Sequential Changes to a Minibinder against a Bacterial NIPSNAP Domain-Containing Protein

The target is a NIPSNAP domain-containing protein from Bacteria.

Target sequence: MRLHEVHAVGDEGCRTSLSGDMTMKWKILAIVGFTFGVLGTGWGLSAQQVESKVFELRIYKATAGKRAELSDRFRDHTAAMFEQAGMENVAYWTAATGPDVDDTFVYMLGYPSLEARDEMWRTLGQNEEFQRIIVAAEQDPSRKLAAEINARMLVPTSYSALK

Starting binder sequence: MLEELKEKAKNAPPEEILEIILEDIEDAEDVLEFLEFLFKAFGKEPDEEAVKVIVNLYLMYKTGFGNPDLIKKEMEEALKEAFE

Everything reported here, structures and binding effects alike, is computed, and nothing has been measured.

1. The first trial makes the change M60->Q in the fourth helix of the binder, replacing a flexible, apolar side chain with a polar one of similar length. The model does not place the starting design on the target with confidence, so no contact can be assigned to M60. Consider M60->Q, which is predicted to worsen binding; the starting design remains the best design so far. Q60 has no reliable placement either. The loss of an apolar side chain may matter, but no contact is available to confirm it.

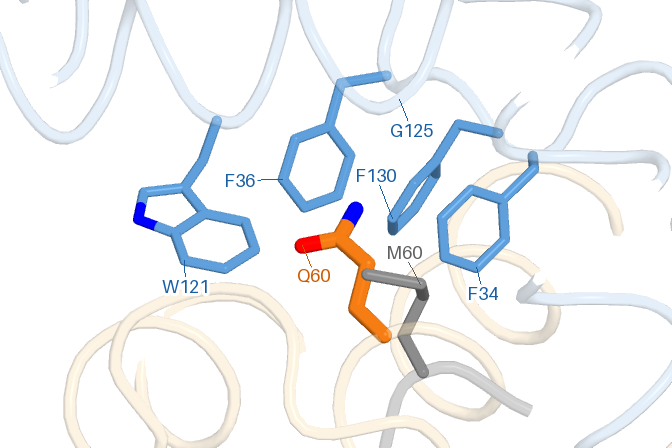
Close-up of M60->Q, with the old side chain in gray, the new one in orange and target residues F34, F36, W121, G125 and F130 in blue. The close-ups each come from a single predicted structure, whose polar contacts are dashed; the discussion ignores those that don't recur across predictions.

2. The second trial makes the change E77->Q in the fifth helix, which removes a negative charge and keeps the size of the side chain nearly constant. E77 belongs to the same uncertain pose, so its contacts are unknown. Variant E77->Q behaves, by prediction, as a binder equivalent to the best design so far, and it is not carried forward. Q77 is also without a confident placement. The result gives no sign that the charge at this position matters in the starting design.

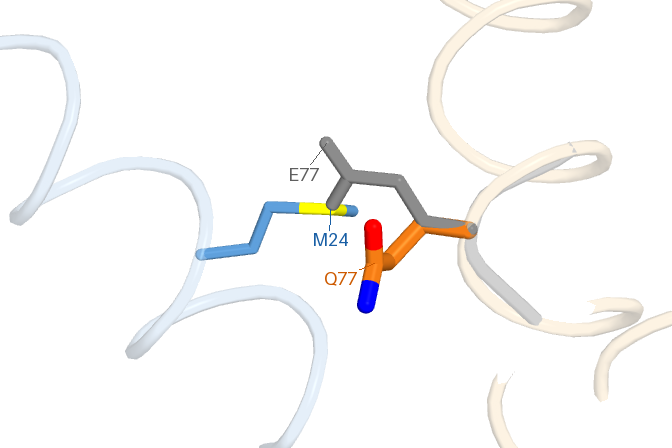
Close-up of E77->Q, with the old binder laid onto the new pose and target residue M24 drawn.

3. The third trial makes the change E74->R, also in the fifth helix, turning a negative side chain into a longer, positive one. E74 has no dependable contact in the starting design. After E74->R, the predicted affinity for the target is lower, and E74 is kept. The model still offers no confident pose. Reversing a charge can turn attraction into repulsion, but which target residue would be involved cannot be read from this prediction.

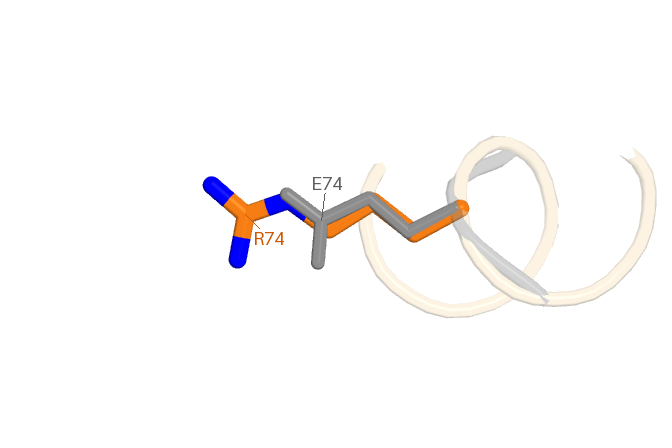
Close-up of E74->R, with the old binder laid onto the new pose and no target residue close enough to be drawn.

4. The fourth trial makes the change F65->I in the loop between the fourth and fifth helices, exchanging an aromatic ring for a smaller, branched apolar side chain. F65, like the rest of the starting design, is not confidently placed. The F65->I change is predicted to help binding by a large margin, and it becomes the best design so far. The binder now has a confident pose, in which I65 rests against F130, V135 and E138 of the target. A likely reason is that isoleucine keeps the apolar character of the position at a size this mostly apolar site can accommodate.

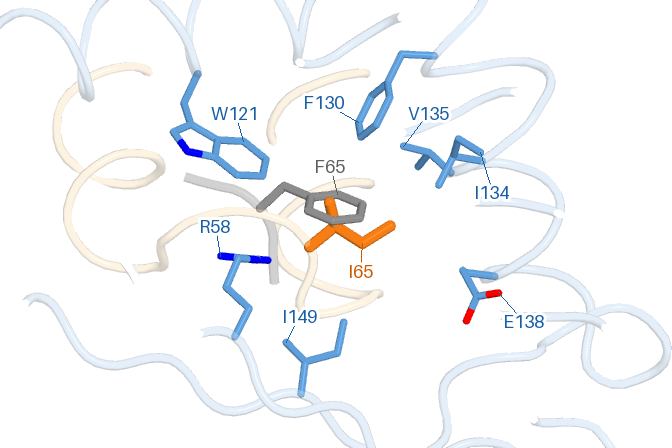
Close-up of F65->I, with target residues R58, W121, F130, I134, V135, E138 and I149 drawn.

5. The fifth trial returns to the same loop position with I65->V, which shortens the side chain by one carbon. I65 lies against F130, V135 and E138. The model suggests that I65->V leaves affinity for the target far lower than before, so I65 stays. V65 still meets F130 and E138 but loses V135, and the pose shifts. Elsewhere, the backbone of V53 gives up its hydrogen bond to Q126, and M60 loses its contacts with W121 and F130. Valine probably fills the site less completely, and the losses extend well beyond residue 65.

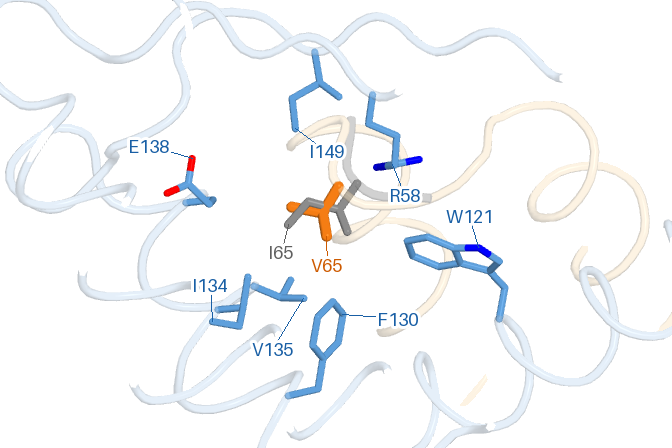
Close-up of I65->V, with target residues R58, W121, F130, I134, V135, E138 and I149 drawn.

6. The sixth trial combines L59->E in the fourth helix, G64->Y in the following loop and E74->N in the fifth helix. In the best design so far, L59 packs against Q139, G64 makes only slight contact with R58 and I149, and E74 both packs against R122 and forms a salt bridge with it. Consider these three changes together, which are predicted to worsen binding severely; none is carried forward. The confident pose disappears. The set removes an apolar contact, adds bulk at a glycine and gives up a charge opposite R122, and the trial cannot say which of these does the damage.

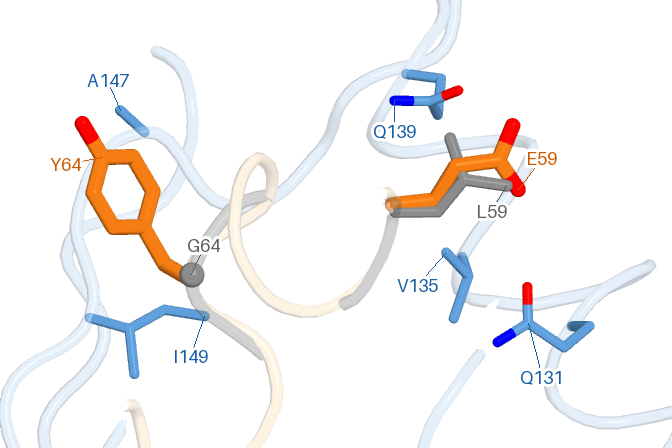
Close-up of G64->Y and L59->E, with the variant laid onto the earlier design's pose and target residues Q131, V135, Q139, A147 and I149 drawn.

7. The seventh trial combines N56->Y and L59->Y in the fourth helix with L70->N in the fifth. N56 is well engaged: it packs against Q126 and Q131, its side chain hydrogen-bonds to Q126, and its backbone hydrogen-bonds to Q131. L59 packs against Q139, and L70 against D118. The triple variant behaves, by prediction, as a severely compromised binder, and the best design so far is unchanged. No confident pose survives. Two large aromatic rings may be too bulky for this surface, although the loss of leucine at position 70 could contribute equally.

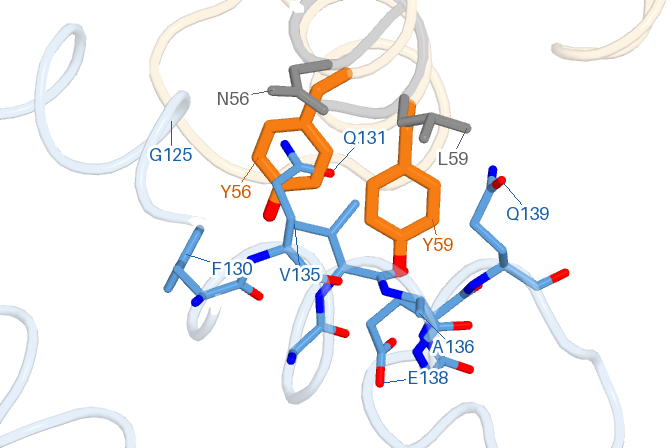
Close-up of N56->Y and L59->Y, with the variant laid onto the earlier design's pose and target residues G125, F130, Q131, I134, V135, A136, A137, E138 and Q139 drawn.

8. The eighth trial makes the change N67->P in the loop before the fifth helix, replacing a polar side chain with a compact, largely apolar ring. N67 packs against R117. After N67->P, the predicted affinity for the target is higher, and P67 enters the best design so far. P67 keeps the contact with R117 and adds one with W121, which I65 and L70 now reach as well. Proline's apolar ring plausibly suits the aromatic surface of W121 better than asparagine does.

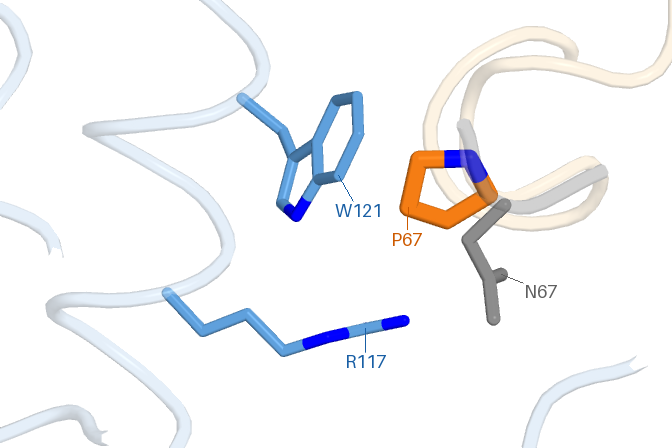
Close-up of N67->P, with target residues R117 and W121 drawn.

9. The ninth trial makes the change T63->S at the end of the fourth helix, removing one methyl group and keeping the hydroxyl. T63 packs against E138 and Q139. The T63->S change is predicted to be neutral for binding, and T63 is retained. The pose shifts: S63 makes only faint contact with V135, E138, Q139, K144 and I149, and I65 no longer touches E138, while the backbone of L59 gains a hydrogen bond to Q139. These small losses and gains may offset one another.

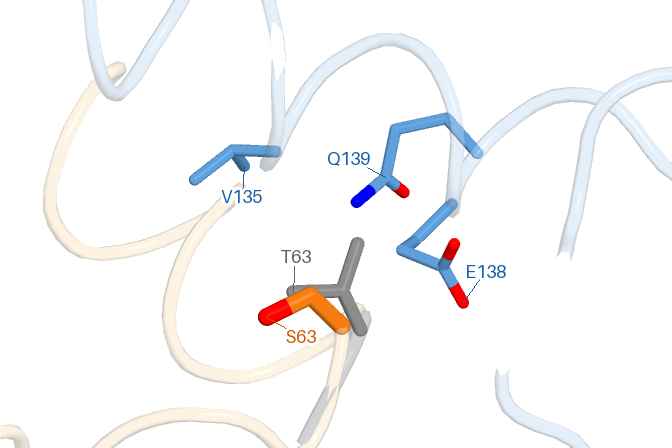
Close-up of T63->S, with the old binder laid onto the new pose and target residues V135, E138 and Q139 drawn.

10. The tenth trial combines N56->L in the fourth helix, P67->Y in the loop and E74->Q in the fifth helix. N56 holds its hydrogen bonds and packing with Q126 and Q131, P67 packs against R117 and W121, and E74 pairs with R122. The model suggests that the three changes leave affinity for the target far lower than before, and all are set aside. The confident pose is lost again. The set gives up a polar side chain facing glutamines and a negative charge facing an arginine, either of which could be costly, but the individual effects are not separated.

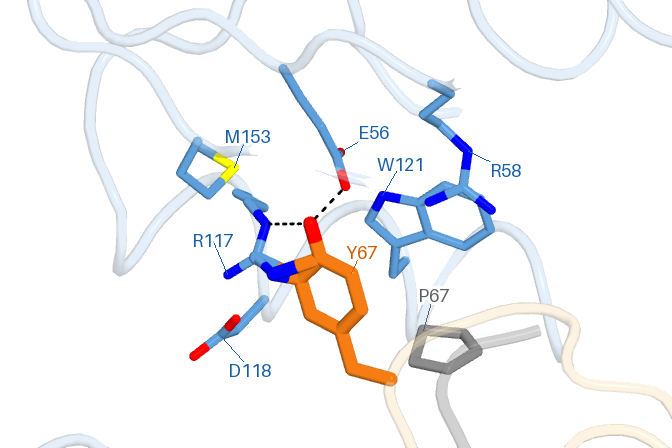
Close-up of P67->Y, with target residues E56, R58, R117, D118, W121 and M153 drawn.

11. The eleventh trial combines V53->I in the fourth helix with E74->D and E81->L in the fifth. V53 packs against Q126 and hydrogen-bonds to it through its backbone, E74 forms its salt bridge with R122, and E81 has no steady contact with the target. Consider this set, which is predicted to improve binding; all three changes join the best design so far. I53 and D74 keep the contacts of their predecessors, and L81 still touches nothing steadily. The pose shifts, bringing the positive K73 close to R122, which should be slightly unfavorable. The contacts therefore do not explain the gain, and no single change can be credited with it.

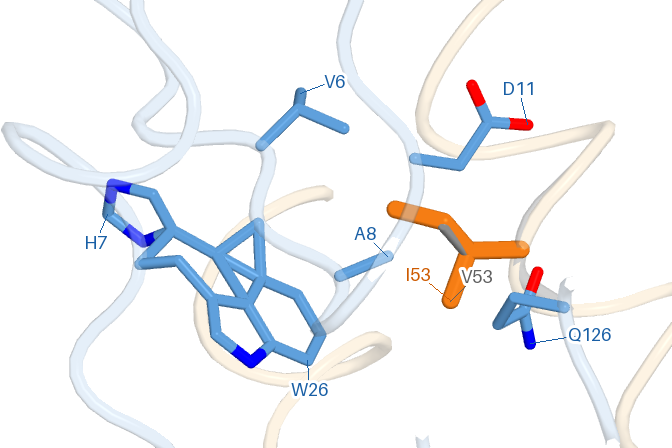
Close-up of V53->I, with the old binder laid onto the new pose and target residues V6, H7, A8, D11, W26 and Q126 drawn.

12. The twelfth trial makes the change K52->Q in the fourth helix, replacing a positive side chain with a neutral, polar one. K52 forms a salt bridge with E128. Variant K52->Q behaves, by prediction, as a binder equivalent to the best design so far, and K52 remains. The pose shifts, and Q52 packs against H7 and hydrogen-bonds to it instead. The new polar contact may compensate for the lost salt bridge.

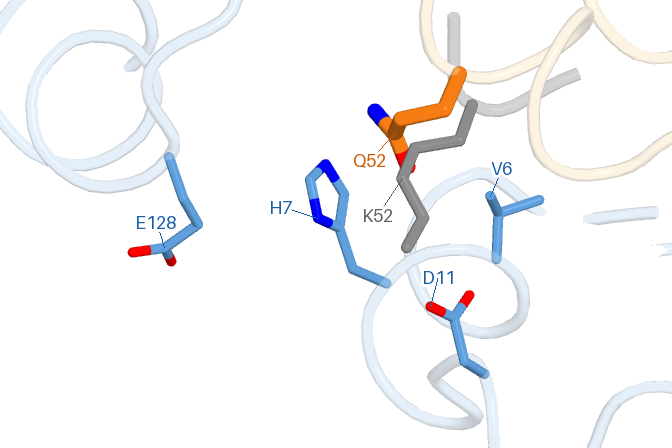
Close-up of K52->Q, with target residues V6, H7, D11 and E128 drawn.

13. The thirteenth trial makes the change D74->W in the fifth helix, replacing a small, negative side chain with a large aromatic one. D74 packs against R122 and forms a salt bridge with it. After D74->W, the predicted affinity for the target is far lower, and D74 is kept. W74 touches D118, W121 and R122, and E77 takes up a salt bridge with R122, yet the pose shifts. M60 loses W121 and F130, and the backbone of I65 loses its hydrogen bond to R58. The bulk of tryptophan probably disturbs the contacts around it more than its own packing repays.

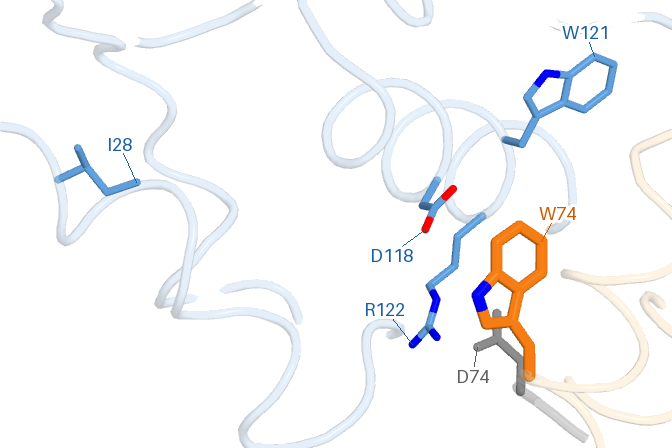
Close-up of D74->W, with target residues I28, D118, W121 and R122 drawn.

14. The fourteenth trial makes the change A78->L in the fifth helix, enlarging a small apolar side chain. A78 has no steady contact with the target. The A78->L change is predicted to hurt binding badly, and A78 stays. L78 has no steady contact either, but the binder adopts a different pose. The added bulk may be responsible, though the contacts at this position do not show how.

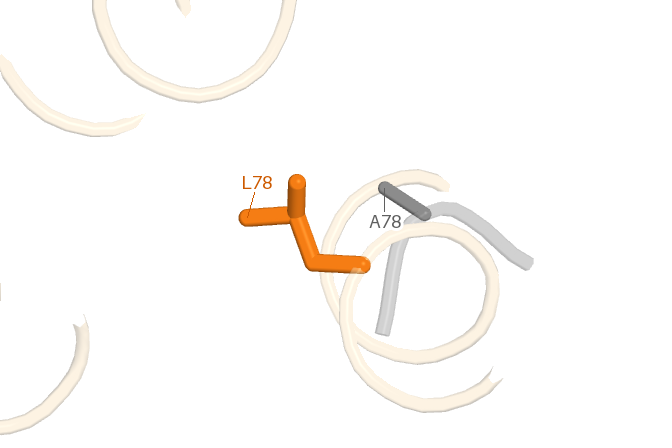
Close-up of A78->L, with the old binder laid onto the new pose and no target residue close enough to be drawn.

15. The fifteenth trial combines K44->A in a loop with L70->N and K80->E in the fifth helix. L70 packs against D118, while K44 and K80 have no steady contact with the target. The model suggests that the three changes leave affinity for the target lower than before, and none is adopted. The pose shifts; N70 still packs against D118, A44 touches nothing steadily, and E80 only grazes W26 and A30. Exchanging apolar leucine for polar asparagine may weaken the packing, but the trial does not isolate it.

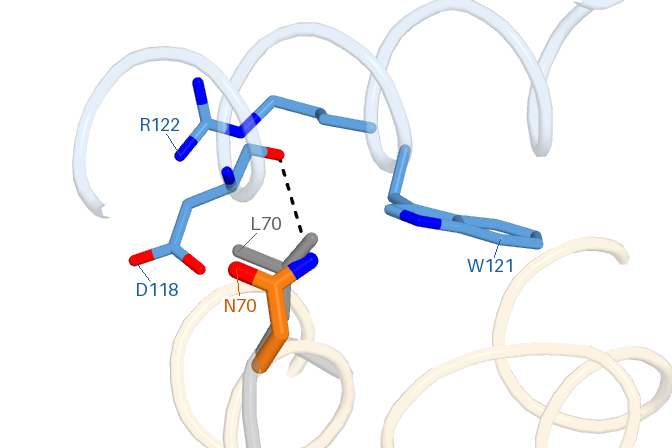
Close-up of L70->N, with the old binder laid onto the new pose and target residues D118, W121 and R122 drawn.

The best design overall is therefore the one reached in trial 11, which carries F65->I, N67->P, V53->I, E74->D and E81->L. Its predicted binding is far better than that of the starting design, and its pose is confident.

Final binder sequence: MLEELKEKAKNAPPEEILEIILEDIEDAEDVLEFLEFLFKAFGKEPDEEAVKIIVNLYLMYKTGIGPPDLIKKDMEEALKLAFE

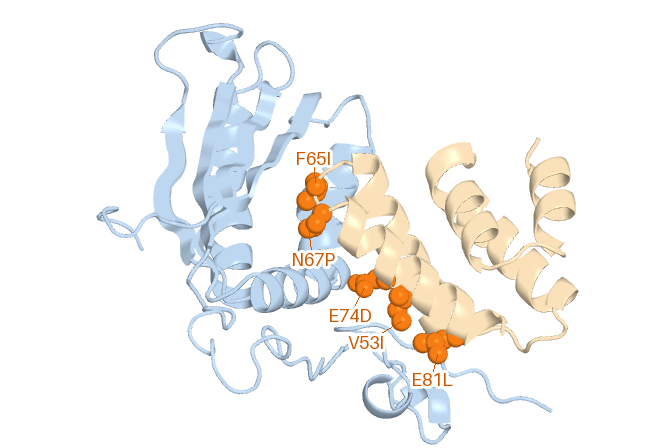
The whole final complex, with the target in pale blue, the binder in pale orange and the side chains that differ from the start shown as orange spheres.

Taken together, the predictions favor a binder that sets an apolar loop against W121, F130 and V135 of the target, flanked by polar and charged contacts. Position 65 is the most sensitive point tested: isoleucine is preferred to both the larger phenylalanine and the smaller valine. Position 67 favors proline over asparagine, while tyrosine there appears only in a failed combination. M60 packs against W121, G125 and F130 in the final design, and a long apolar side chain seems appropriate, since glutamine is predicted to be worse even in the starting design.

Position 74 wants a negative charge facing R122. Arginine and tryptophan each lower predicted binding on their own, and asparagine and glutamine do so in combinations; aspartate is at least compatible with a gain. On the fourth helix, N56 suits the glutamines Q126 and Q131, and L59 offers apolar packing to Q139, but their replacements were tried only alongside other changes. The same doubt applies to L70 beside D118. Positions 52 and 63 are more forgiving, accepting glutamine and serine respectively with little predicted effect.

What the predictions advise against is added bulk at A78 or D74, and positive charge near R122. Large side chains at positions 56, 59 and 64 are also suspect, though never tested alone.